Student: What are we starting from?

Tutor: An antibody Fv modelled against a winged helix-turn-helix domain-containing protein from Klebsiella oxytoca, possibly just one domain of it. Every structure and outcome here is computed rather than measured.

Student: These are the sequences.

Target: MDAYNSNKDAEIYGYCIGENIEFRVCPPVLVNICTGRSIRLRPTMARLLGYFLQHARDKLISDSRIVSDVFEQYGLKCSQQRLWQAVRALKEVLSKCGFKREFIMRIRNSGFTLSDERVVTLFLRDPFDNQEG

Starting design: VH: EVQLVESGGGLIQPGGSLRLSCSASEFTLSDYAMTWVRQAPGKGLEWVSIIYPAGITFYADSVKGRFSISRDDSRNTLYLQMNSLRAEDTAVYYCARDLYKGKEVVLFVALDIWGQGTMVTVSS VL: QSALTQPPSASGSPGQSVTISCTGTRSDVLLFNYVSWYQQHPGKAPKLIISEVKKRPSGVPARFSGSKSGNRASLTVSGLQTEDEADYYCSSNSSIFLGIVFGTGTKVTVL

In silico complex, binder last:
Amino acid sequence: MDAYNSNKDAEIYGYCIGENIEFRVCPPVLVNICTGRSIRLRPTMARLLGYFLQHARDKLISDSRIVSDVFEQYGLKCSQQRLWQAVRALKEVLSKCGFKREFIMRIRNSGFTLSDERVVTLFLRDPFDNQEG
Amino acid sequence: EVQLVESGGGLIQPGGSLRLSCSASEFTLSDYAMTWVRQAPGKGLEWVSIIYPAGITFYADSVKGRFSISRDDSRNTLYLQMNSLRAEDTAVYYCARDLYKGKEVVLFVALDIWGQGTMVTVSS
Amino acid sequence: QSALTQPPSASGSPGQSVTISCTGTRSDVLLFNYVSWYQQHPGKAPKLIISEVKKRPSGVPARFSGSKSGNRASLTVSGLQTEDEADYYCSSNSSIFLGIVFGTGTKVTVL
């Protein structure tokens, strides 16, 4: 018997980060629920944050994978310098939204890892009619 | 048929602890997000806590740090551990099931199955 | 913290229609795509009567209908019957951290 809840009809709404930060994916907005501060993210920054959050449990999120999946796949060239600048800008936006703890950490000569902050993917329920008998 | 039955309510002094249980019949608890909702005498409904199938939990600010939601899959039973009880915790406590079956943390919930409730009175 | 605001009471005679509003104090378009309504008779647990603004679970009479416009959701009980006398609560969310937000409740009296 097929279950409604195991199919691909559920859509990602966004992510919660720690205890008070919500990243919504469409439109891409970073929201602090405690303060009400919200910051609209530009497309490339939104993709970068989403990529980190999708891979939050990985031991290493390599520079080459980020460059490939966040930049080059979308027609953008990305030097190592540009990558570091983008991550620095992302860290600044997180701080402006009120997230002050170390979250995205550099692993020398390799890539990045995320701290053990709670990251939860948030979904919207499919509007499928559950009244079918 | 599909049922939830709460137990463990009673009279307790402020500062005390109490554990509520909620037994599920004819469905597997761990397939659904499960909630506790309370209602003070003569008042409206107030969400207390939720546990998702993967074990992720959230709490209302009013109970955070004092209450702990958990479940025992082998007994198909949901729990609410209440510590440092206060007079404002006096209420009927309901367990309730979200209609969505799945591991995903779904933002919006609709509570399709409710227990009958168990009364907790916090009074000196 | 913001609540969903409902009128404290509503009344009607048998056969009439009663409409209960549920107004959010936050502007969040996703909040009102997933509004639920619960009916609660005295001494009993709440019962889900509407989910996702307008969907009726199996066994809920067709005289219960839901709708939404902007930041306002509505429950309409048409053809009011004596057993419809109860408290009615709306619910939704604005964020995972705030959990389920219930409305302030409306006591419906059948005259």

How does the antibody sit?

Tutor: H: marks the heavy chain and L: the light, each numbered sequentially; residues without a prefix are the target's. In CDR-H3, H:Val105 and H:Leu107 form backbone hydrogen bonds with Phe123 on a target strand. Nearby Arg125 makes salt bridges with H:Asp98 and L:Glu52. CDR-H2 meets Cys16, Arg118 and Val120, while CDR-L3 covers a patch around Cys16 and Ile33.

Student: Consider H:T57L with H:E104F. Does this candidate raise, lower or preserve binding?

Tutor: It lowers predicted binding sharply. In CDR-H2, H:Thr57 hydrogen-bonds through its backbone to Arg118; in CDR-H3, H:Glu104 rests against Phe123. With greasier side chains at both, no reliable pose emerges, so the cause stays unclear.

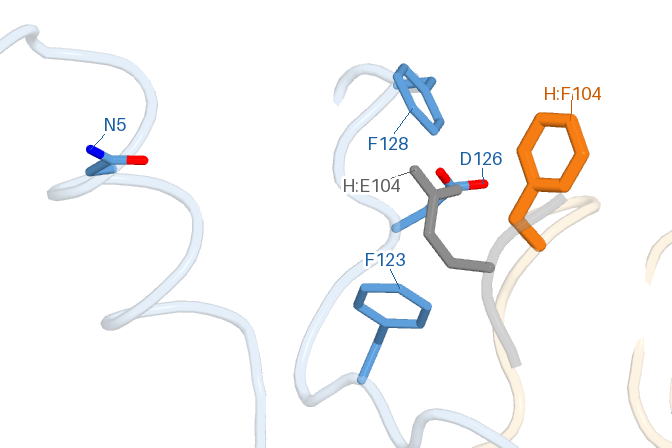
H:E104F near target Phe123 and Asp126, with the old side chain gray, the new one orange and target residues blue. Only one of the repeated predictions is pictured each time, with dashes for its possible hydrogen bonds; the text counts only contacts that most of the models share.

Student: Is the variant with H:I56Y, H:K101Y, H:E104D and L:S58Y a weaker or stronger partner?

Tutor: Far weaker, the prediction suggests. H:Ile56 leans on Val120 and H:Glu104 on Phe123, while the other two positions make no lasting contact. A bulky tyrosine might crowd Val120, but the candidate's placement is too uncertain to tell.

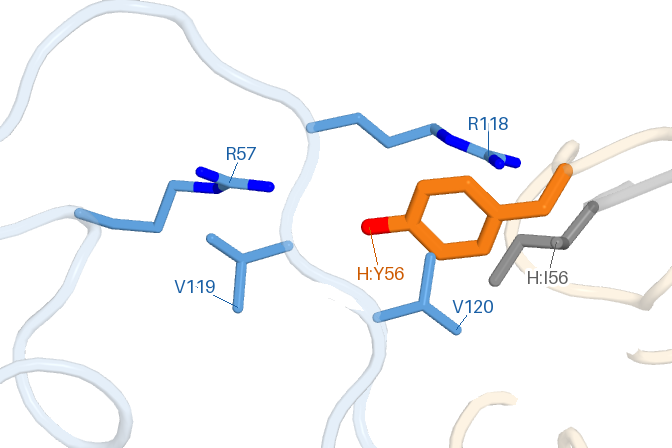
H:I56Y beside target Arg118 and Val120.

Student: Would ordering H:L99T, L:L30Y, L:S95Y and L:F97H give me a better binder?

Tutor: No, a much worse one is expected. The original residues touch Arg125 (H:Leu99), Tyr13 and Leu124 (L:Leu30), and Ile33 (L:Ser95). L:Phe97 spreads across Cys16, Gly18 through Ile21, and Ile33. Smaller, more polar histidine may cover that patch poorly, though there is no trustworthy pose to check.

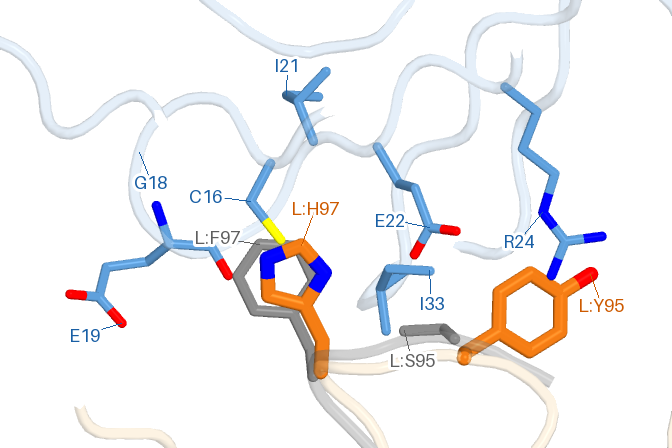
L:F97H and L:S95Y near target Cys16, Glu22 and Ile33.

Student: Would H:Y100H, H:E104H, H:F108E and L:Y34F likely compromise the hold?

Tutor: Unlikely; the modelled hold tightens, and all four carry forward. H:His104 keeps the Phe123 contact and removes a negative charge near Asp126, which may help. Otherwise the shifted pose sheds contacts. H:His100 leaves Arg125 and only grazes Asp129, H:Glu108 gives up Leu124 and Arg125, and H:Leu99 loses Arg125. L:Phe34 retains Leu124 but lacks the hydroxyl for bonding to Arg125's backbone. These losses don't explain the gain.

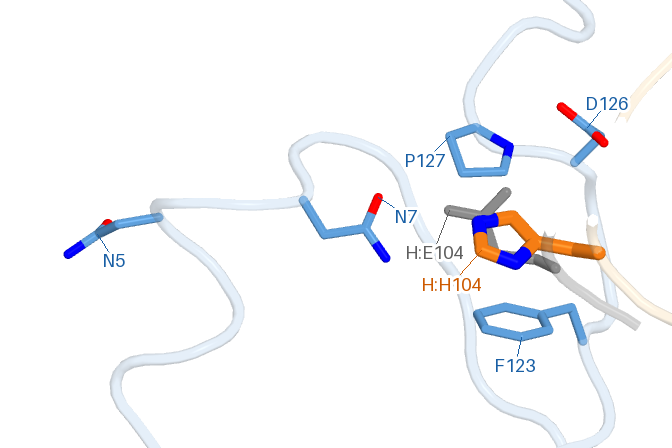
H:E104H near target Phe123, Asp126 and Pro127.

Student: Consider H:F58Q, L:S95H and L:F97M. What happens to binding?

Tutor: It is predicted to fall steeply. H:Phe58 lies against Cys16 and Arg118, but glutamine holds neither. L:His95 hydrogen-bonds to Arg24, where serine engaged Glu22 and Ile33. L:Met97 keeps only Cys16 and Ile33 as the pose moves. Flexible chains seem poor substitutes for these broad rings.

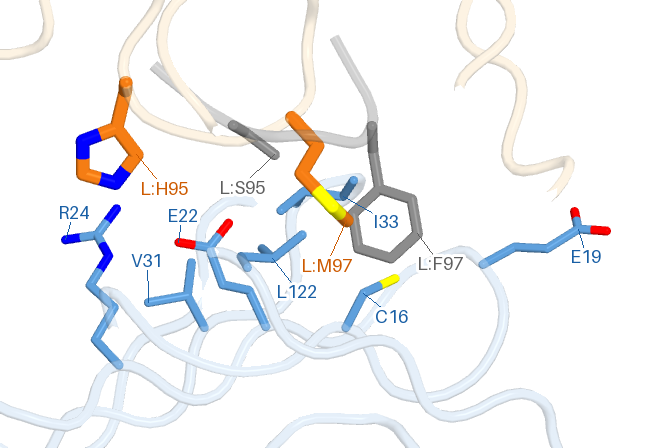
L:F97M and L:S95H near target Cys16, Arg24 and Ile33.

Student: Is the H:K101N, L:I96G variant weaker or stronger?

Tutor: Much weaker, it appears from the model. H:Lys101 only brushes Asp126 and Asp129, and asparagine still brushes Asp129. L:Ile96 nestles against Cys16 and Leu122, with a backbone hydrogen bond to Glu22. Glycine loses these, plausibly leaving a gap and a floppier loop. The binder shifts, and L:Phe97 leaves Gly18 and Glu19.

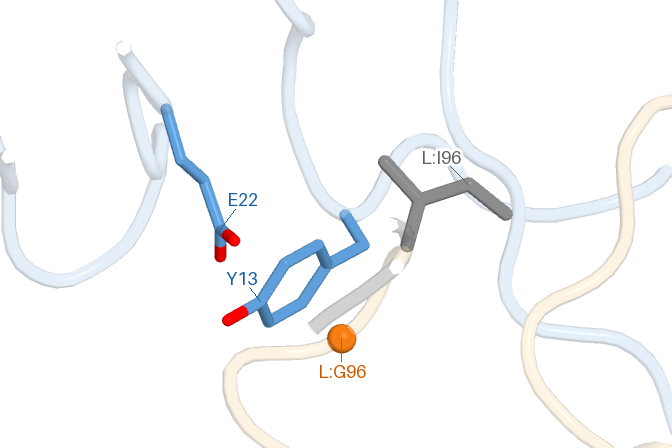
L:I96G near target Tyr13 and Glu22, with the old binder laid onto the new pose.

Student: Would ordering H:I56V, H:T57R and H:F58Y get me a better binder?

Tutor: No, a worse one by prediction. H:Val56 keeps Val120 and adds Cys16. H:Arg57 trades the Arg118 backbone bond for a salt bridge with Glu19, and H:Tyr58 moves to Glu22 and Ile33. In this altered pose, however, L:Ile96 loses Leu122 and its Glu22 bond. The new CDR-H2 contacts may come at CDR-L3's expense.

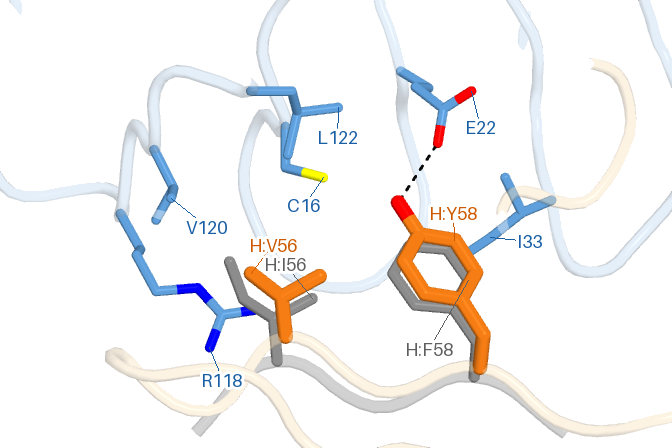
H:F58Y and H:I56V near target Cys16, Glu22 and Val120, with the old binder laid onto the new pose.

Student: Would L:S94R with L:S95L compromise the hold?

Tutor: Yes, the computed hold loosens. L:Ser94 skims Tyr13, Glu22 and Arg24, whereas arginine finds no stable partner. Leucine cannot make L:Ser95's hydrogen bond to Glu22 and also loses Ile33. The pose changes and L:Phe97 leaves Gly18, so these larger side chains may be displacing the loop.

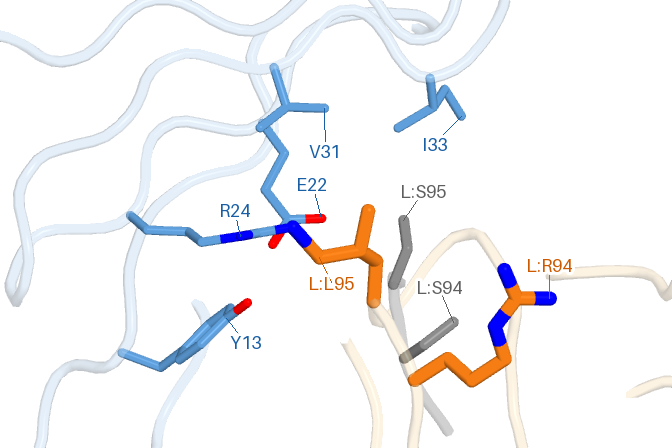
L:S95L and L:S94R near target Glu22, Arg24 and Ile33.

Student: Consider L:D28Q with L:F97R. Does binding rise, fall or hold?

Tutor: It falls in the prediction. In CDR-L1, glutamine loses L:Asp28's faint contact with Arg24. L:Arg97 forms a salt bridge with Glu19 and keeps Ile33, but abandons the rest of the ring's patch, while L:Ser95 and L:Leu98 slip off Ile33. A charge pair seemingly cannot repay that lost packing.

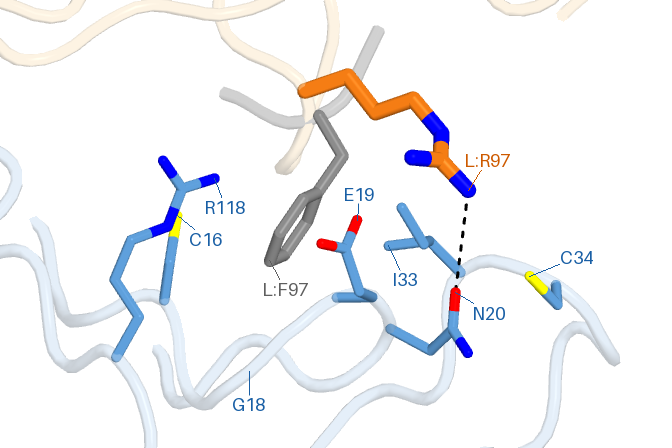
L:F97R near target Cys16, Glu19 and Ile33.

Student: Is a candidate with H:I56M, L:D28E, L:S94N and L:I96T a weaker or stronger partner?

Tutor: Far weaker, as modelled. H:Met56 still meets Val120, L:Glu28 still grazes Arg24, and L:Asn94 loses only light contacts. The clearest change is L:Thr96, which sits against Ile33 instead of Cys16 and Leu122 in a shifted pose. As with glycine, that nonpolar spot seems underfilled.

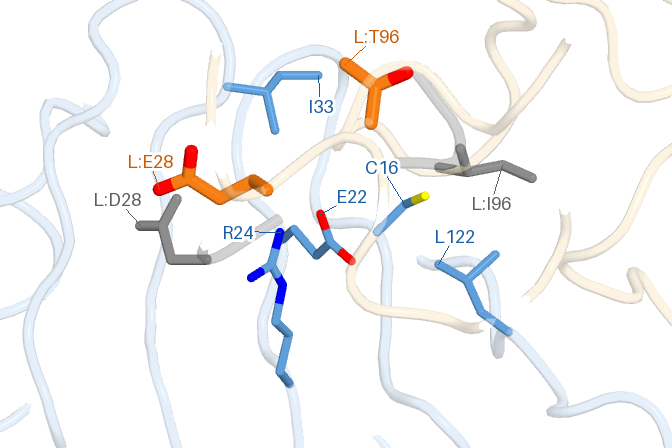
L:I96T and L:D28E near target Cys16, Arg24, Ile33 and Leu122.

Student: Would ordering H:H100K with H:V105I give me something better?

Tutor: No, predicted binding is much worse. Position H:100 still just reaches Asp129, and H:Ile105 preserves both the Val120 contact and the backbone bond to Phe123. L:Ser95 loses Ile33 and L:Phe97 loses Gly18, but such small changes hardly explain so large a drop.

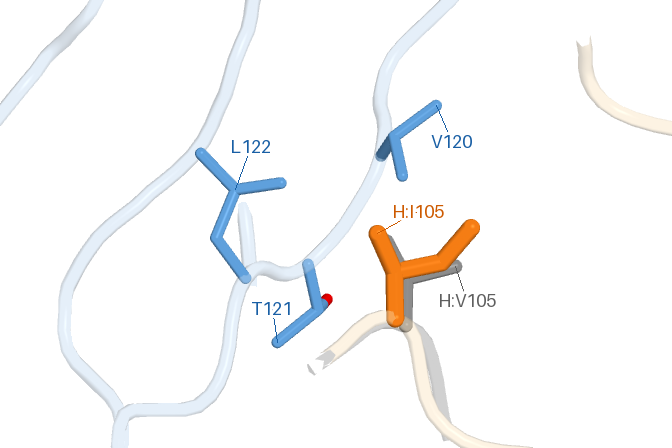
H:V105I beside target Val120, Thr121 and Leu122.

Student: Would H:F58D, H:H100N, H:V105T and L:F97L compromise the hold?

Tutor: Yes, severely, according to the prediction. H:His100 has little contact to lose, but both phenylalanine rings around Cys16 go, and a polar hydroxyl enters where H:Val105 meets Val120. Lost nonpolar packing is a reasonable guess, although no dependable pose results.

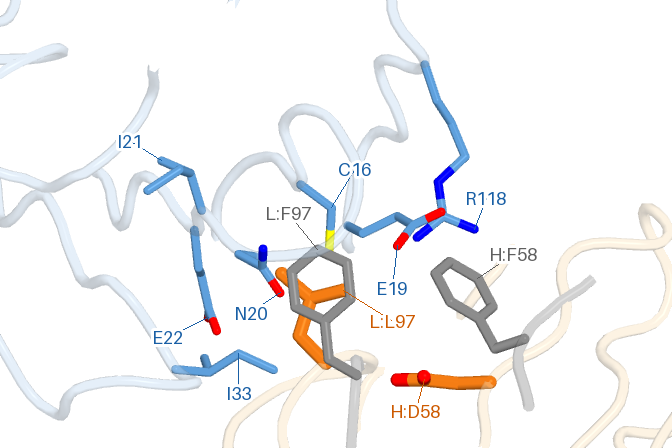
L:F97L and H:F58D near target Cys16, Ile33 and Arg118.

Student: Consider H:V106T, L:I96S and L:L98I. Is binding raised, lowered or preserved?

Tutor: Greatly lowered, in the model. H:Thr106 stays against Arg125 and Asp126 as valine did. L:Ser96, small and polar, leaves Cys16 and Leu122, and L:Ile98 moves from Ile33 to Leu122. As the binder resettles, L:Phe97 also loses Cys16, which points toward a disrupted CDR-L3.

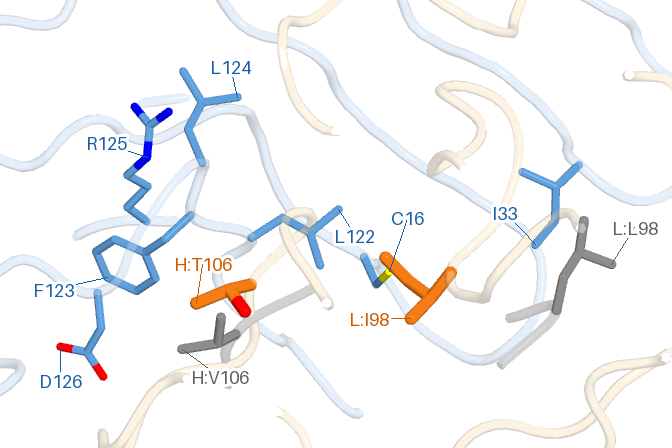
H:V106T and L:L98I near target Leu122, Arg125 and Asp126.

Student: Is the L:L30G, L:I96P variant a weaker or stronger partner?

Tutor: Stronger, the prediction indicates, so it becomes the best design so far. Position L:30 has no persistent contact before or after this step. L:Pro96 loses the backbone bond to Glu22 but keeps Cys16 and Leu122, unlike glycine, threonine or serine. Its nonpolar ring may fill the spot while stiffening the loop, though L:Gly30 could also contribute.

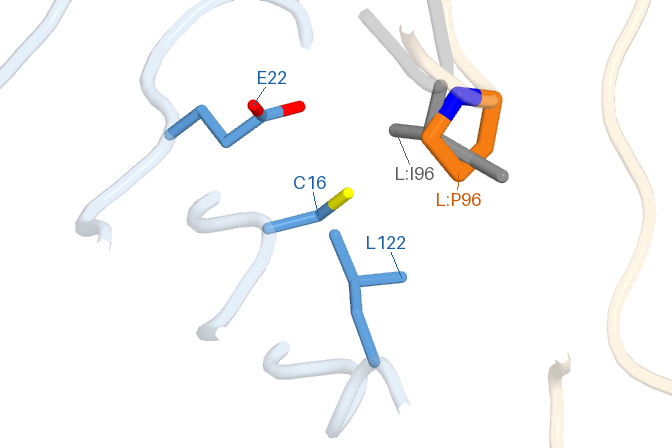
L:I96P near target Cys16, Glu22 and Leu122.

Student: Would ordering H:L29I, L:F32L and L:S94V on top of that give me a better binder?

Tutor: Yes, a better one is predicted, and all three carry forward. Position H:29, in CDR-H1, stays clear of the target. L:Leu32 gives up phenylalanine's contact with Tyr13, and L:Val94 merely brushes Glu22 and Arg24. The benefit may be indirect: the pose adjusts, L:Val29 gains Ile33 and a backbone bond to Arg24, and H:His104 reaches Asp126.

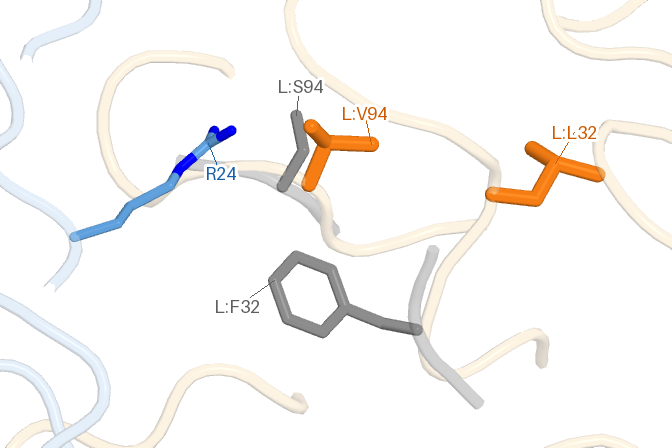
L:F32L and L:S94V near target Arg24, with the old binder laid onto the new pose.

Student: Would H:Y32F, H:L99F, H:V106L and L:D28G compromise the hold?

Tutor: Unlikely; the predicted hold stays about the same, so these mutations aren't kept. Positions H:32 and H:99 remain off the target. The longer H:Leu106 adds Phe123 to Arg125 and Asp126, but L:Gly28 only skims Val31 and Gly36, where aspartate sat against Gly36, and L:Phe97 loses Ile21. Gains and losses may cancel.

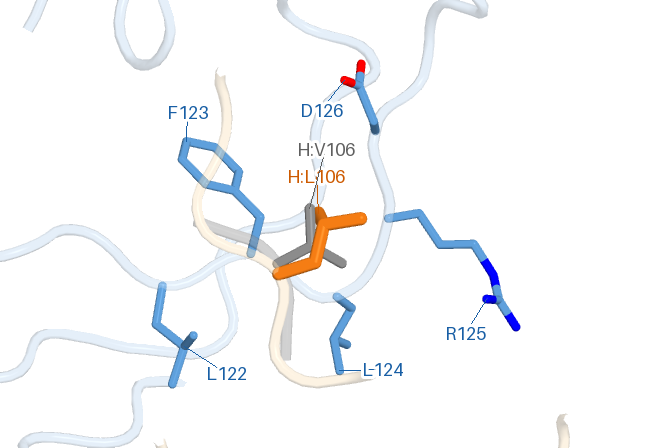
H:V106L near target Phe123, Arg125 and Asp126.

Student: Which design comes out best overall?

Tutor: The one carrying H:L29I, H:Y100H, H:E104H, H:F108E, L:L30G, L:F32L, L:Y34F, L:S94V and L:I96P. Its predicted binding is far better than the starting design's, with a confidently modelled interface.

Final design: VH: EVQLVESGGGLIQPGGSLRLSCSASEFTISDYAMTWVRQAPGKGLEWVSIIYPAGITFYADSVKGRFSISRDDSRNTLYLQMNSLRAEDTAVYYCARDLHKGKHVVLEVALDIWGQGTMVTVSS VL: QSALTQPPSASGSPGQSVTISCTGTRSDVGLLNFVSWYQQHPGKAPKLIISEVKKRPSGVPARFSGSKSGNRASLTVSGLQTEDEADYYCSSNVSPFLGIVFGTGTKVTVL

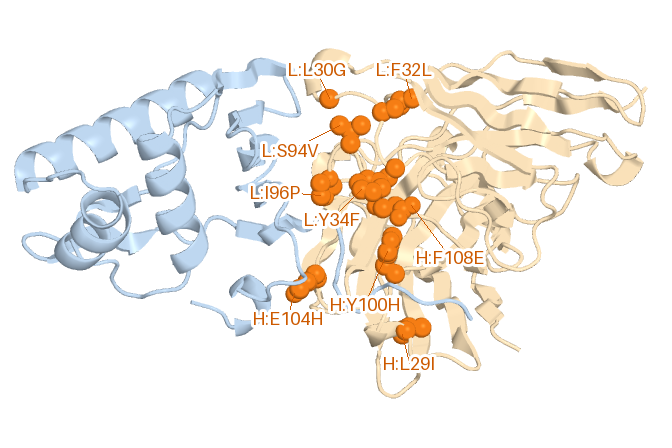
The whole final complex, with the target pale blue, the binder pale orange and side chains that differ from the start as orange spheres.

Student: So what does this target want from a binder?

Tutor: The predictions favor backbone pairing of H:Val105 and H:Leu107 with Phe123, flanked by nonpolar contacts to Val120, Leu122 and Tyr13. Around that strand, they favor H:His104 by Phe123 and Asp126, valine or leucine at H:106, L:Phe34 against Leu124 and acidic L:Glu52 facing Arg125. CDR-H2 supplies aliphatic H:Ile56 at Val120 and aromatic H:Phe58 at Arg118.

On the neighbouring patch, they favor proline, or else isoleucine, at L:96 against Cys16 and Leu122, and phenylalanine at L:97 spanning Cys16 to Ile33. Small L:Ser95 and nonpolar L:Leu98 and L:Val29 complete the cover of Ile33.

They disfavor glycine or polar residues at L:96, bulky ones at L:95, replacing H:Phe58 or L:Phe97, and trading packing for a salt bridge to Glu19. Since every candidate combines mutations, each of these single-position preferences remains an inference.